The target is a ParE-like toxin domain-containing protein from Pseudomonadaceae: MHTIQAILSSCPHQVSACHKAKALDIDQALHAGVPFTALGGKRVRCREGLLRFKLGSDWRLLYQLVATGYVPCALVSRQCFERELKRRRVIKAYNLQSQEKQA

The starting design is a helical minibinder of 92 residues: HNNNKKLTKKEQKLLITEMIKIIKELSGVIEKERGVYRALRRGFRRGASLKEIRNEILKTLKKMIKDEDDFIEYKVMVDALFETAYEKFVNQ

Modelled complex:
């Protein structure tokens, strides 16, 4: 669990001041109760409770639903987005043994 | 990386069932289900490897999904399913 300040302090140095300002605006608006869809956010459907916001074409800001609401969890490059989703994926046991005796 | 073993009919049915569940969970759009189903059936009919079938599924999805982030979500789930199928049906 992180604050937006912690995420921004540890993010890649290539993230521009403009994109950091946008991230702060998104966080403030979420805490003020603005729906994430109005902020350009989208549910990441392959991960329960994960939201994604685009900071320009190159950066993705991720929020996770917790008991108190959505909190920031990562700021990654577009190139690393797939790897981040794989890292945060809830391990789903696919049922490839339906109708079998668990041989 | 050696995915040349052919799946039995029972294994094919299990893989198809789980793949359709993925598409339903992520999209609910019937056209994506139909396209993916056809790619699976074609691959099984010609005896394609799991790797070849996976690649064909992803190619089919990429044609149908415009947003790159959305495609990546499907890819993450499809890759996970095929990794599991490989471990269970091929790499025992």
């Amino acid at each position: 669990m992180h604050t937006i300040q912690a995420i921004l302090s540890s993010c890649p140095h290539q993230v521009s001041a403009c994109h950091k300002a946008k991230a702060l605006d998104i966080d403030q608006a979420l805490h003020a109760g603005v729906p994430f869809t109005a902020l350009g956010g989208k549910r990441v459907r392959c991960r329960e409770g994960l939201l994604r916001f685009k900071l320009g074409s190159d950066w993705r800001l991720l929020y996770q639903l917790v008991a108190t609401g959505y909190v920031p969890c990562a700021l990654v490059s577009r190139q690393c987005f797939e790897r981040e989703l794989k890292r945060r994926r809830v391990i789903k046991a696919y049922n490839l043994q339906s109708q079998e005796k668990q041989a | 990386h050696n995915n040349n073993k052919k799946l039995t009919k029972k294994e094919q049915k299990l893989l198809i069932t789980e793949m359709i569940k993925i598409i339903k969970e992520l999209s609910g759009v019937i056209e994506k289900e139909r396209g993916v189903y056809r790619a699976l059936r074609r691959g099984f009919r010609r005896g394609a490897s799991l790797k070849e079938i996976r690649n064909e599924i992803l190619k089919t999805l990429k044609k149908m999904i415009k947003d790159e982030d959305d495609f990546i979500e499907y890819k993450v789930m499809v890759d996970a399913l095929f990794e599991t199928a490989y471990e269970k049906f091929v790499n025992q």

The site on the target is rich in positive charge. It comprises a loop from Lys42 to Arg47, strand residues including Arg52 and Arg60, a helical stretch from Arg78 to Lys86 that also bears Phe81 and Glu82, and a further loop carrying Arg89, Tyr94 and Leu96. The binder meets it with its first and fourth helices.

All structures and binding outcomes here are computed, not measured. Each mutant is made from, and compared with, the best design so far, called the reference. Residues belong to the binder unless assigned to the target.

## Mutant 1: positions 69, 83 and 88

Together, Asp69 to Glu, Glu83 to Ala and Lys88 to Glu make predicted binding far weaker. In the reference, Asp69 forms salt bridges with target Arg52 and Arg60 and lies against target Phe81, while the other two residues only graze the surface. A longer side chain may fit that arginine pair poorly, but the mutant cannot be placed reliably and no edit can be singled out. All three are discarded.

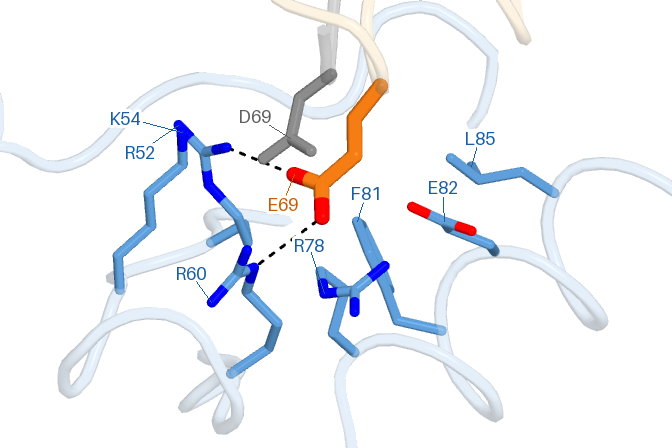
Asp69 to Glu near target Arg52, Arg60 and Phe81, with the old side chain gray, the new one orange and target residues blue. The close-ups each come from a single predicted structure, whose polar contacts are dashed; the description keeps to bonds found in a majority of the models.

## Mutant 2: position 84

Between the reference and the Thr84 to Ser mutant, neither is predicted to be the better binder. Thr84 rests against target Leu96; serine, a methyl group smaller, hydrogen-bonds to that residue's backbone instead. Some contacts with target Tyr94 and Asn95 disappear elsewhere, so gain and loss may balance. Threonine stays.

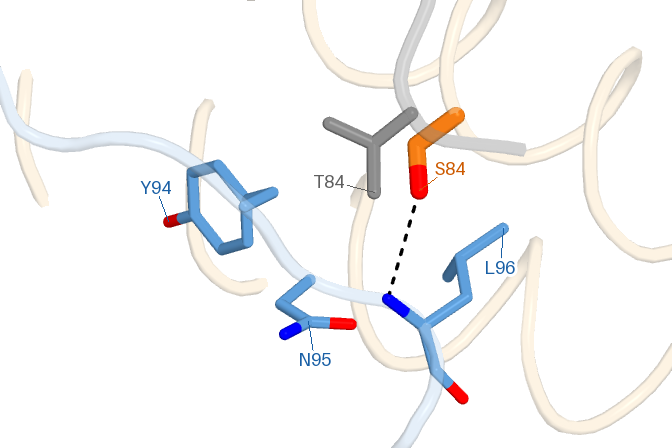
Thr84 to Ser beside target Tyr94, Asn95 and Leu96.

## Mutant 3: position 73

Modelling Glu73 to Leu suggests much poorer binding. Glu73, on the fourth helix, lies against target Val44 and Cys46 and hydrogen-bonds to the backbone of target Arg45 and Cys46. A leucine side chain cannot make those bonds and perhaps fits too poorly to compensate, although no dependable model of the complex is available to show this. The edit is dropped.

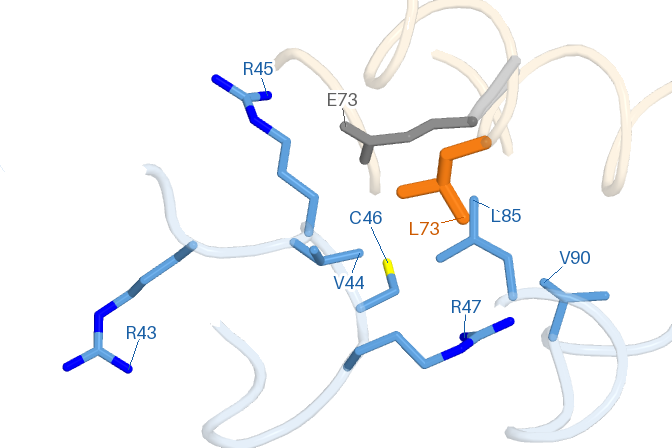
Glu73 to Leu at the target loop from Arg43 to Arg47.

## Mutant 4: position 34

Predicted binding by the Arg34 to Lys mutant resembles that of the reference. This position on the second helix has no persistent contact with the target in either form, and the charge is conserved, which probably explains the indifference. Arginine is retained.

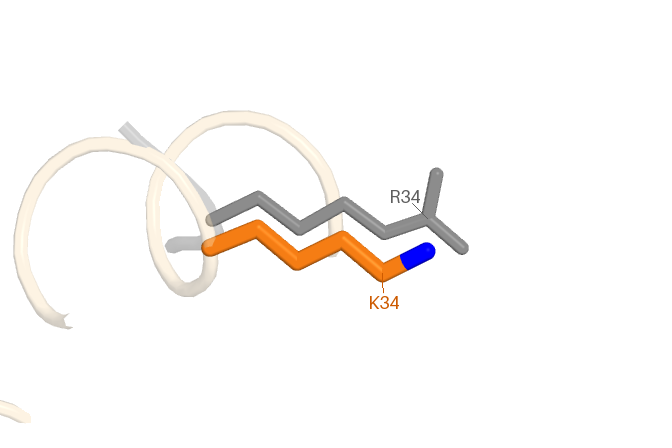
Arg34 to Lys, with no target residue near enough to be drawn.

## Mutant 5: position 73

With Glu73 to Ile, the design is predicted to bind more tightly than the reference. Isoleucine gives up the backbone hydrogen bonds but stays against target Val44 and Cys46. Meanwhile, target Arg45 loses its contact with Leu26 and gains a salt bridge to Glu25.

The hydrogen bonds thus appear dispensable. Since leucine is similarly nonpolar yet fares badly, shape probably matters: isoleucine branches closer to the backbone. This mutant becomes the reference.

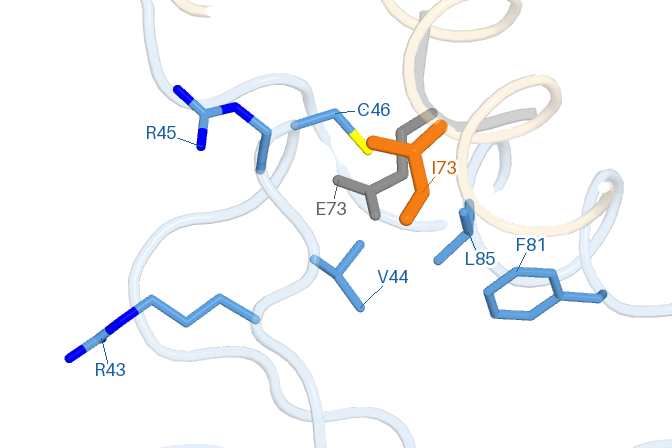
Glu73 to Ile beside target Val44, Arg45 and Cys46.

## Mutant 6: position 68

Glu68 to Lys makes predicted binding weaker. At the start of the fourth helix, Glu68 forms a salt bridge with target Arg78, whereas lysine finds no lasting partner. The likely cost is the replacement of an attractive ion pair with like charges. Glutamate stays.

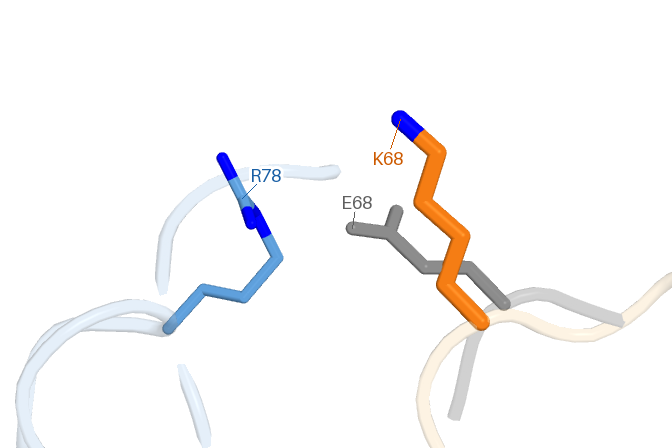
Glu68 to Lys near target Arg78.

## Mutant 7: position 75

Of the reference and the Lys75 to Asp mutant, the reference is by far the better predicted binder. Lys75 pairs with target Glu82, an acidic residue in a largely basic site, despite also lying near target Lys86. Aspartate would forfeit that bridge and might repel the glutamate, though the mutant's binding arrangement is uncertain. Lysine is kept.

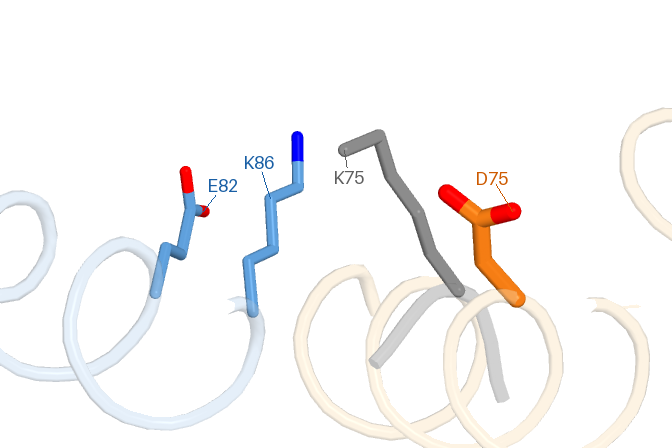
Lys75 to Asp near target Glu82 and Lys86.

## Mutant 8: position 80

Modelling Ala80 to Glu suggests better binding. Alanine contacts only target Tyr94. Glutamate keeps that contact, lies along target Arg89 and reaches target Arg47 to form a salt bridge. Engaging these basic side chains plausibly outweighs the contacts that Glu18 and Ile22 lose with target Tyr94. The new reference carries both Ile73 and Glu80.

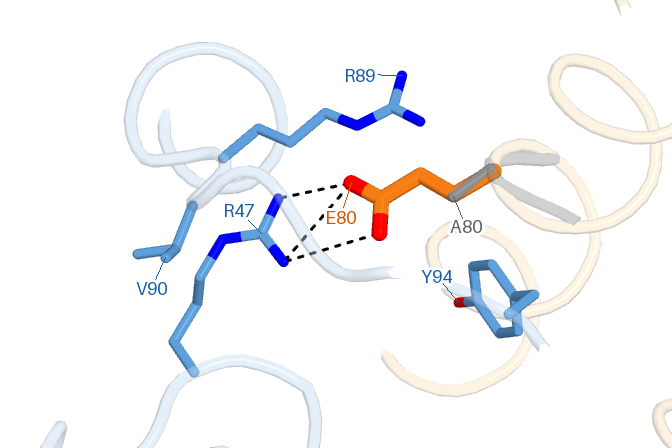
Ala80 to Glu among target Arg47, Arg89 and Tyr94.

## Mutant 9: position 88

Computed binding by the Lys88 to Val mutant is close to that of the reference. Lysine only brushes target Leu96 and Gln97, while the compact, nonpolar valine settles against both. Glu18 also gains contact with target Tyr94 and a hydrogen bond to the backbone of target Asn95. These additions bring no evident advantage, for reasons the contacts leave open, and the reference is unchanged.

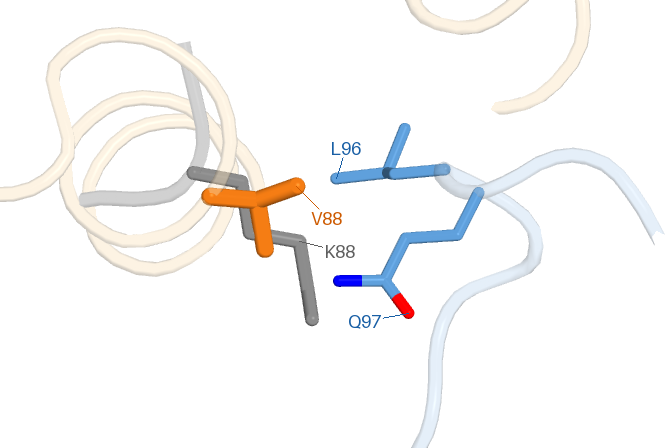
Lys88 to Val beside target Leu96 and Gln97.

## Mutant 10: position 74

With Tyr74 to Asp, the design is expected to bind far more loosely than the reference. Tyr74 hydrogen-bonds to target Arg45. Aspartate offers a complementary charge but may be too short to reach, and losing the aromatic ring could disturb the binder's own packing. Without a trustworthy model of the mutant complex, both ideas remain conjecture. Tyrosine stays.

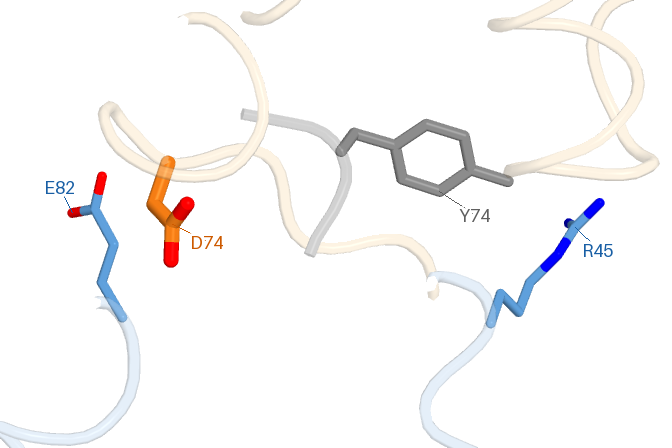
Tyr74 to Asp near target Arg45 and Glu82, with the mutant laid onto the reference's pose.

## Mutant 11: positions 15, 75 and 83

Leu15 to Phe, Lys75 to Trp and Glu83 to Phe together make predicted binding much weaker. The salt bridges from Lys75 to target Glu82 and from Glu83 to target Arg89 give way to glancing aromatic contacts, and position 15 loses its faint touch on target Leu96. The binder shifts, separating Leu14 and Glu18 from that leucine too. Lost ion pairs and added bulk may both contribute, but their shares cannot be separated. None of the edits is kept.

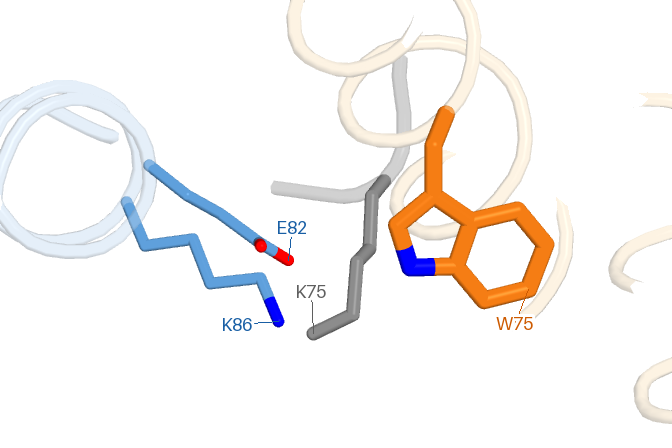
Lys75 to Trp near target Glu82 and Lys86.

## Mutant 12: position 80

Neither the reference nor the Glu80 to Asp mutant has the edge in predicted binding. The shorter acid still bridges to target Arg47 and touches target Arg89, though it no longer meets target Tyr94. Val76 also loses contact with target Lys86, and Glu83 its bridge to target Arg89. Charge therefore seems more important than length at position 80. Glutamate remains.

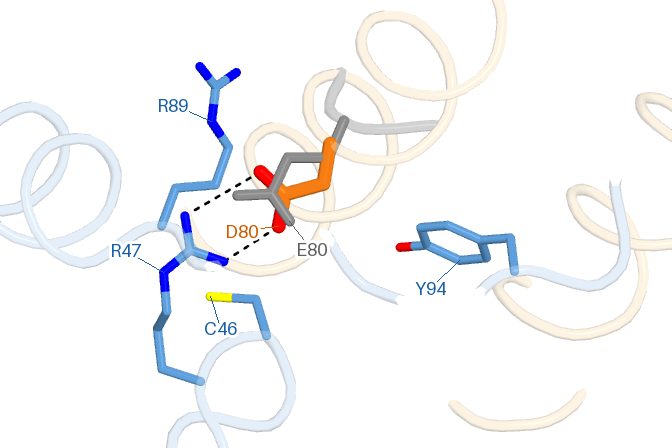
Glu80 to Asp among target Arg47, Arg89 and Tyr94.

## Mutant 13: position 84

Modelling Thr84 to Ser, now alongside Ile73 and Glu80, again suggests essentially unchanged binding. This time serine lies against target Tyr94 in place of target Leu96. Either small hydroxyl side chain appears acceptable beside this loop, and threonine is retained.

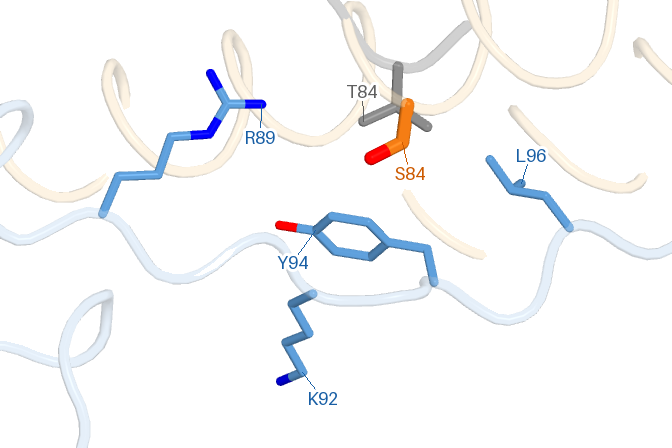
Thr84 to Ser near target Tyr94 and Leu96.

## Mutant 14: position 10

Predicted binding by the Lys10 to Arg mutant roughly matches that of the reference. On the first helix, Lys10 hydrogen-bonds to the backbone of target Ser98; arginine instead bonds to the backbone of target Gln99 and rests against that residue. Elsewhere, Glu25 loses its bridge to target Arg45. The edit appears to exchange similar contacts at the rim of the site, and it is not adopted.

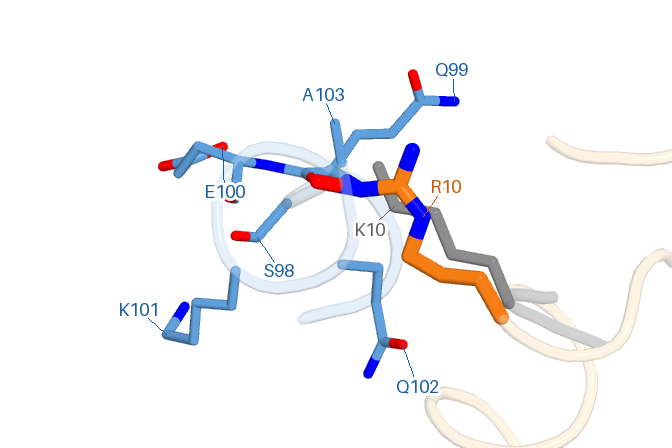
Lys10 to Arg beside the target segment from Ser98 to Ala103.

## Mutant 15: positions 25, 72 and 76

With Glu25 to Asp, Ile72 to Leu and Val76 to Ile, the design is predicted to bind about as tightly as the reference. Asp25 preserves the bridge to target Arg45. Leu72 keeps contact with target Glu82 but leaves target Phe81, while the larger Ile76 adds target Glu82 to its neighbours.

Glu80 gains a bridge to target Arg89, Asp79 loses one to target Lys86, and Lys75 sits less snugly against target Glu82. These conservative edits may be individually mild or may offset one another. The reference stands.

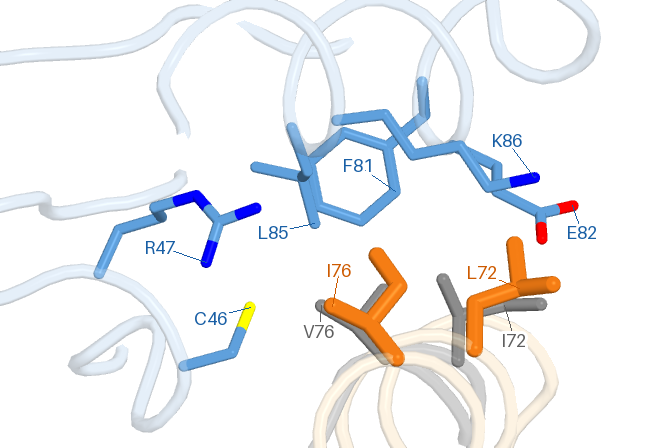
Val76 to Ile and Ile72 to Leu near target Phe81, Glu82, Leu85 and Lys86.

## Mutant 16: positions 53, 73 and 88

Ile53 to Leu, Ile73 to Glu and Lys88 to Val together make predicted binding stronger. Position 53, on the third helix, has no sustained target contact before or after. Glu73 restores the hydrogen bonds to the backbone of target Arg45 and Cys46, and Val88 settles against target Leu96 and Gln97. Glu25 switches its salt bridge from target Arg45 to target Lys92, Leu26 regains target Arg45 and Glu18 meets target Tyr94, while Val76 leaves target Cys46.

Val88 alone makes little difference, and Glu73 trails isoleucine when position 80 is alanine. The gain may therefore depend on the combination or on an indirect effect of Leu53; the contacts do not decide. All three edits are kept.

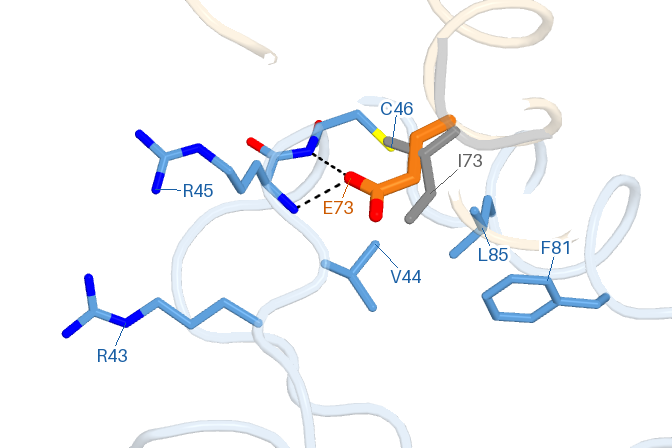
Ile73 to Glu beside target Val44, Arg45 and Cys46.

## The resulting design

Mutant 16 is the best design overall: HNNNKKLTKKEQKLLITEMIKIIKELSGVIEKERGVYRALRRGFRRGASLKELRNEILKTLKKMIKDEDDFIEYKVMVDELFETAYEVFVNQ

It differs from the start by Ile53 to Leu, Ala80 to Glu and Lys88 to Val. Its predicted binding is far better, and its interface is modelled with confidence.

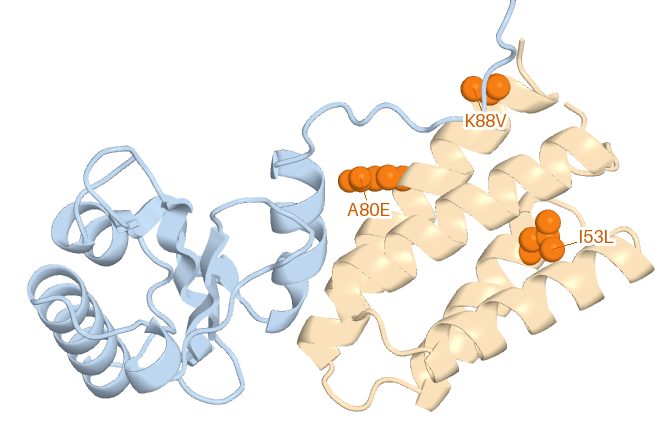
The final complex, with the target pale blue, the binder pale orange and side chains that differ from the start as orange spheres.

## What the target wants

The predictions favor a fourth helix that matches the target's charges locally. Acidic side chains belong at position 68 opposite target Arg78, at 69 by target Arg52 and Arg60, and at 80 by target Arg47, where either glutamate or aspartate serves. Asp70, Asp79 and Glu83 extend this network, though none is tested alone. Position 75 favors lysine, facing target Glu82.

Nonpolar contacts complete the modelled interface: Ile72 and Val76 meet the target helix, while Leu14, Leu81, Val88 and Phe89 gather around target Leu96. Position 73 accepts glutamate or isoleucine, with the preference possibly depending on context, and position 74 favors tyrosine over aspartate. Conservative edits at 10, 34 and 84 matter little.

The predictions argue against lysine at 68, leucine at 73 and aspartate at 74 or 75. They also disfavor Glu69 combined with Ala83 and Glu88, and bulky aromatics introduced together at 15, 75 and 83. Even on this basic surface, added negative charge appears to help only where it can reach a suitable partner without displacing a useful contact.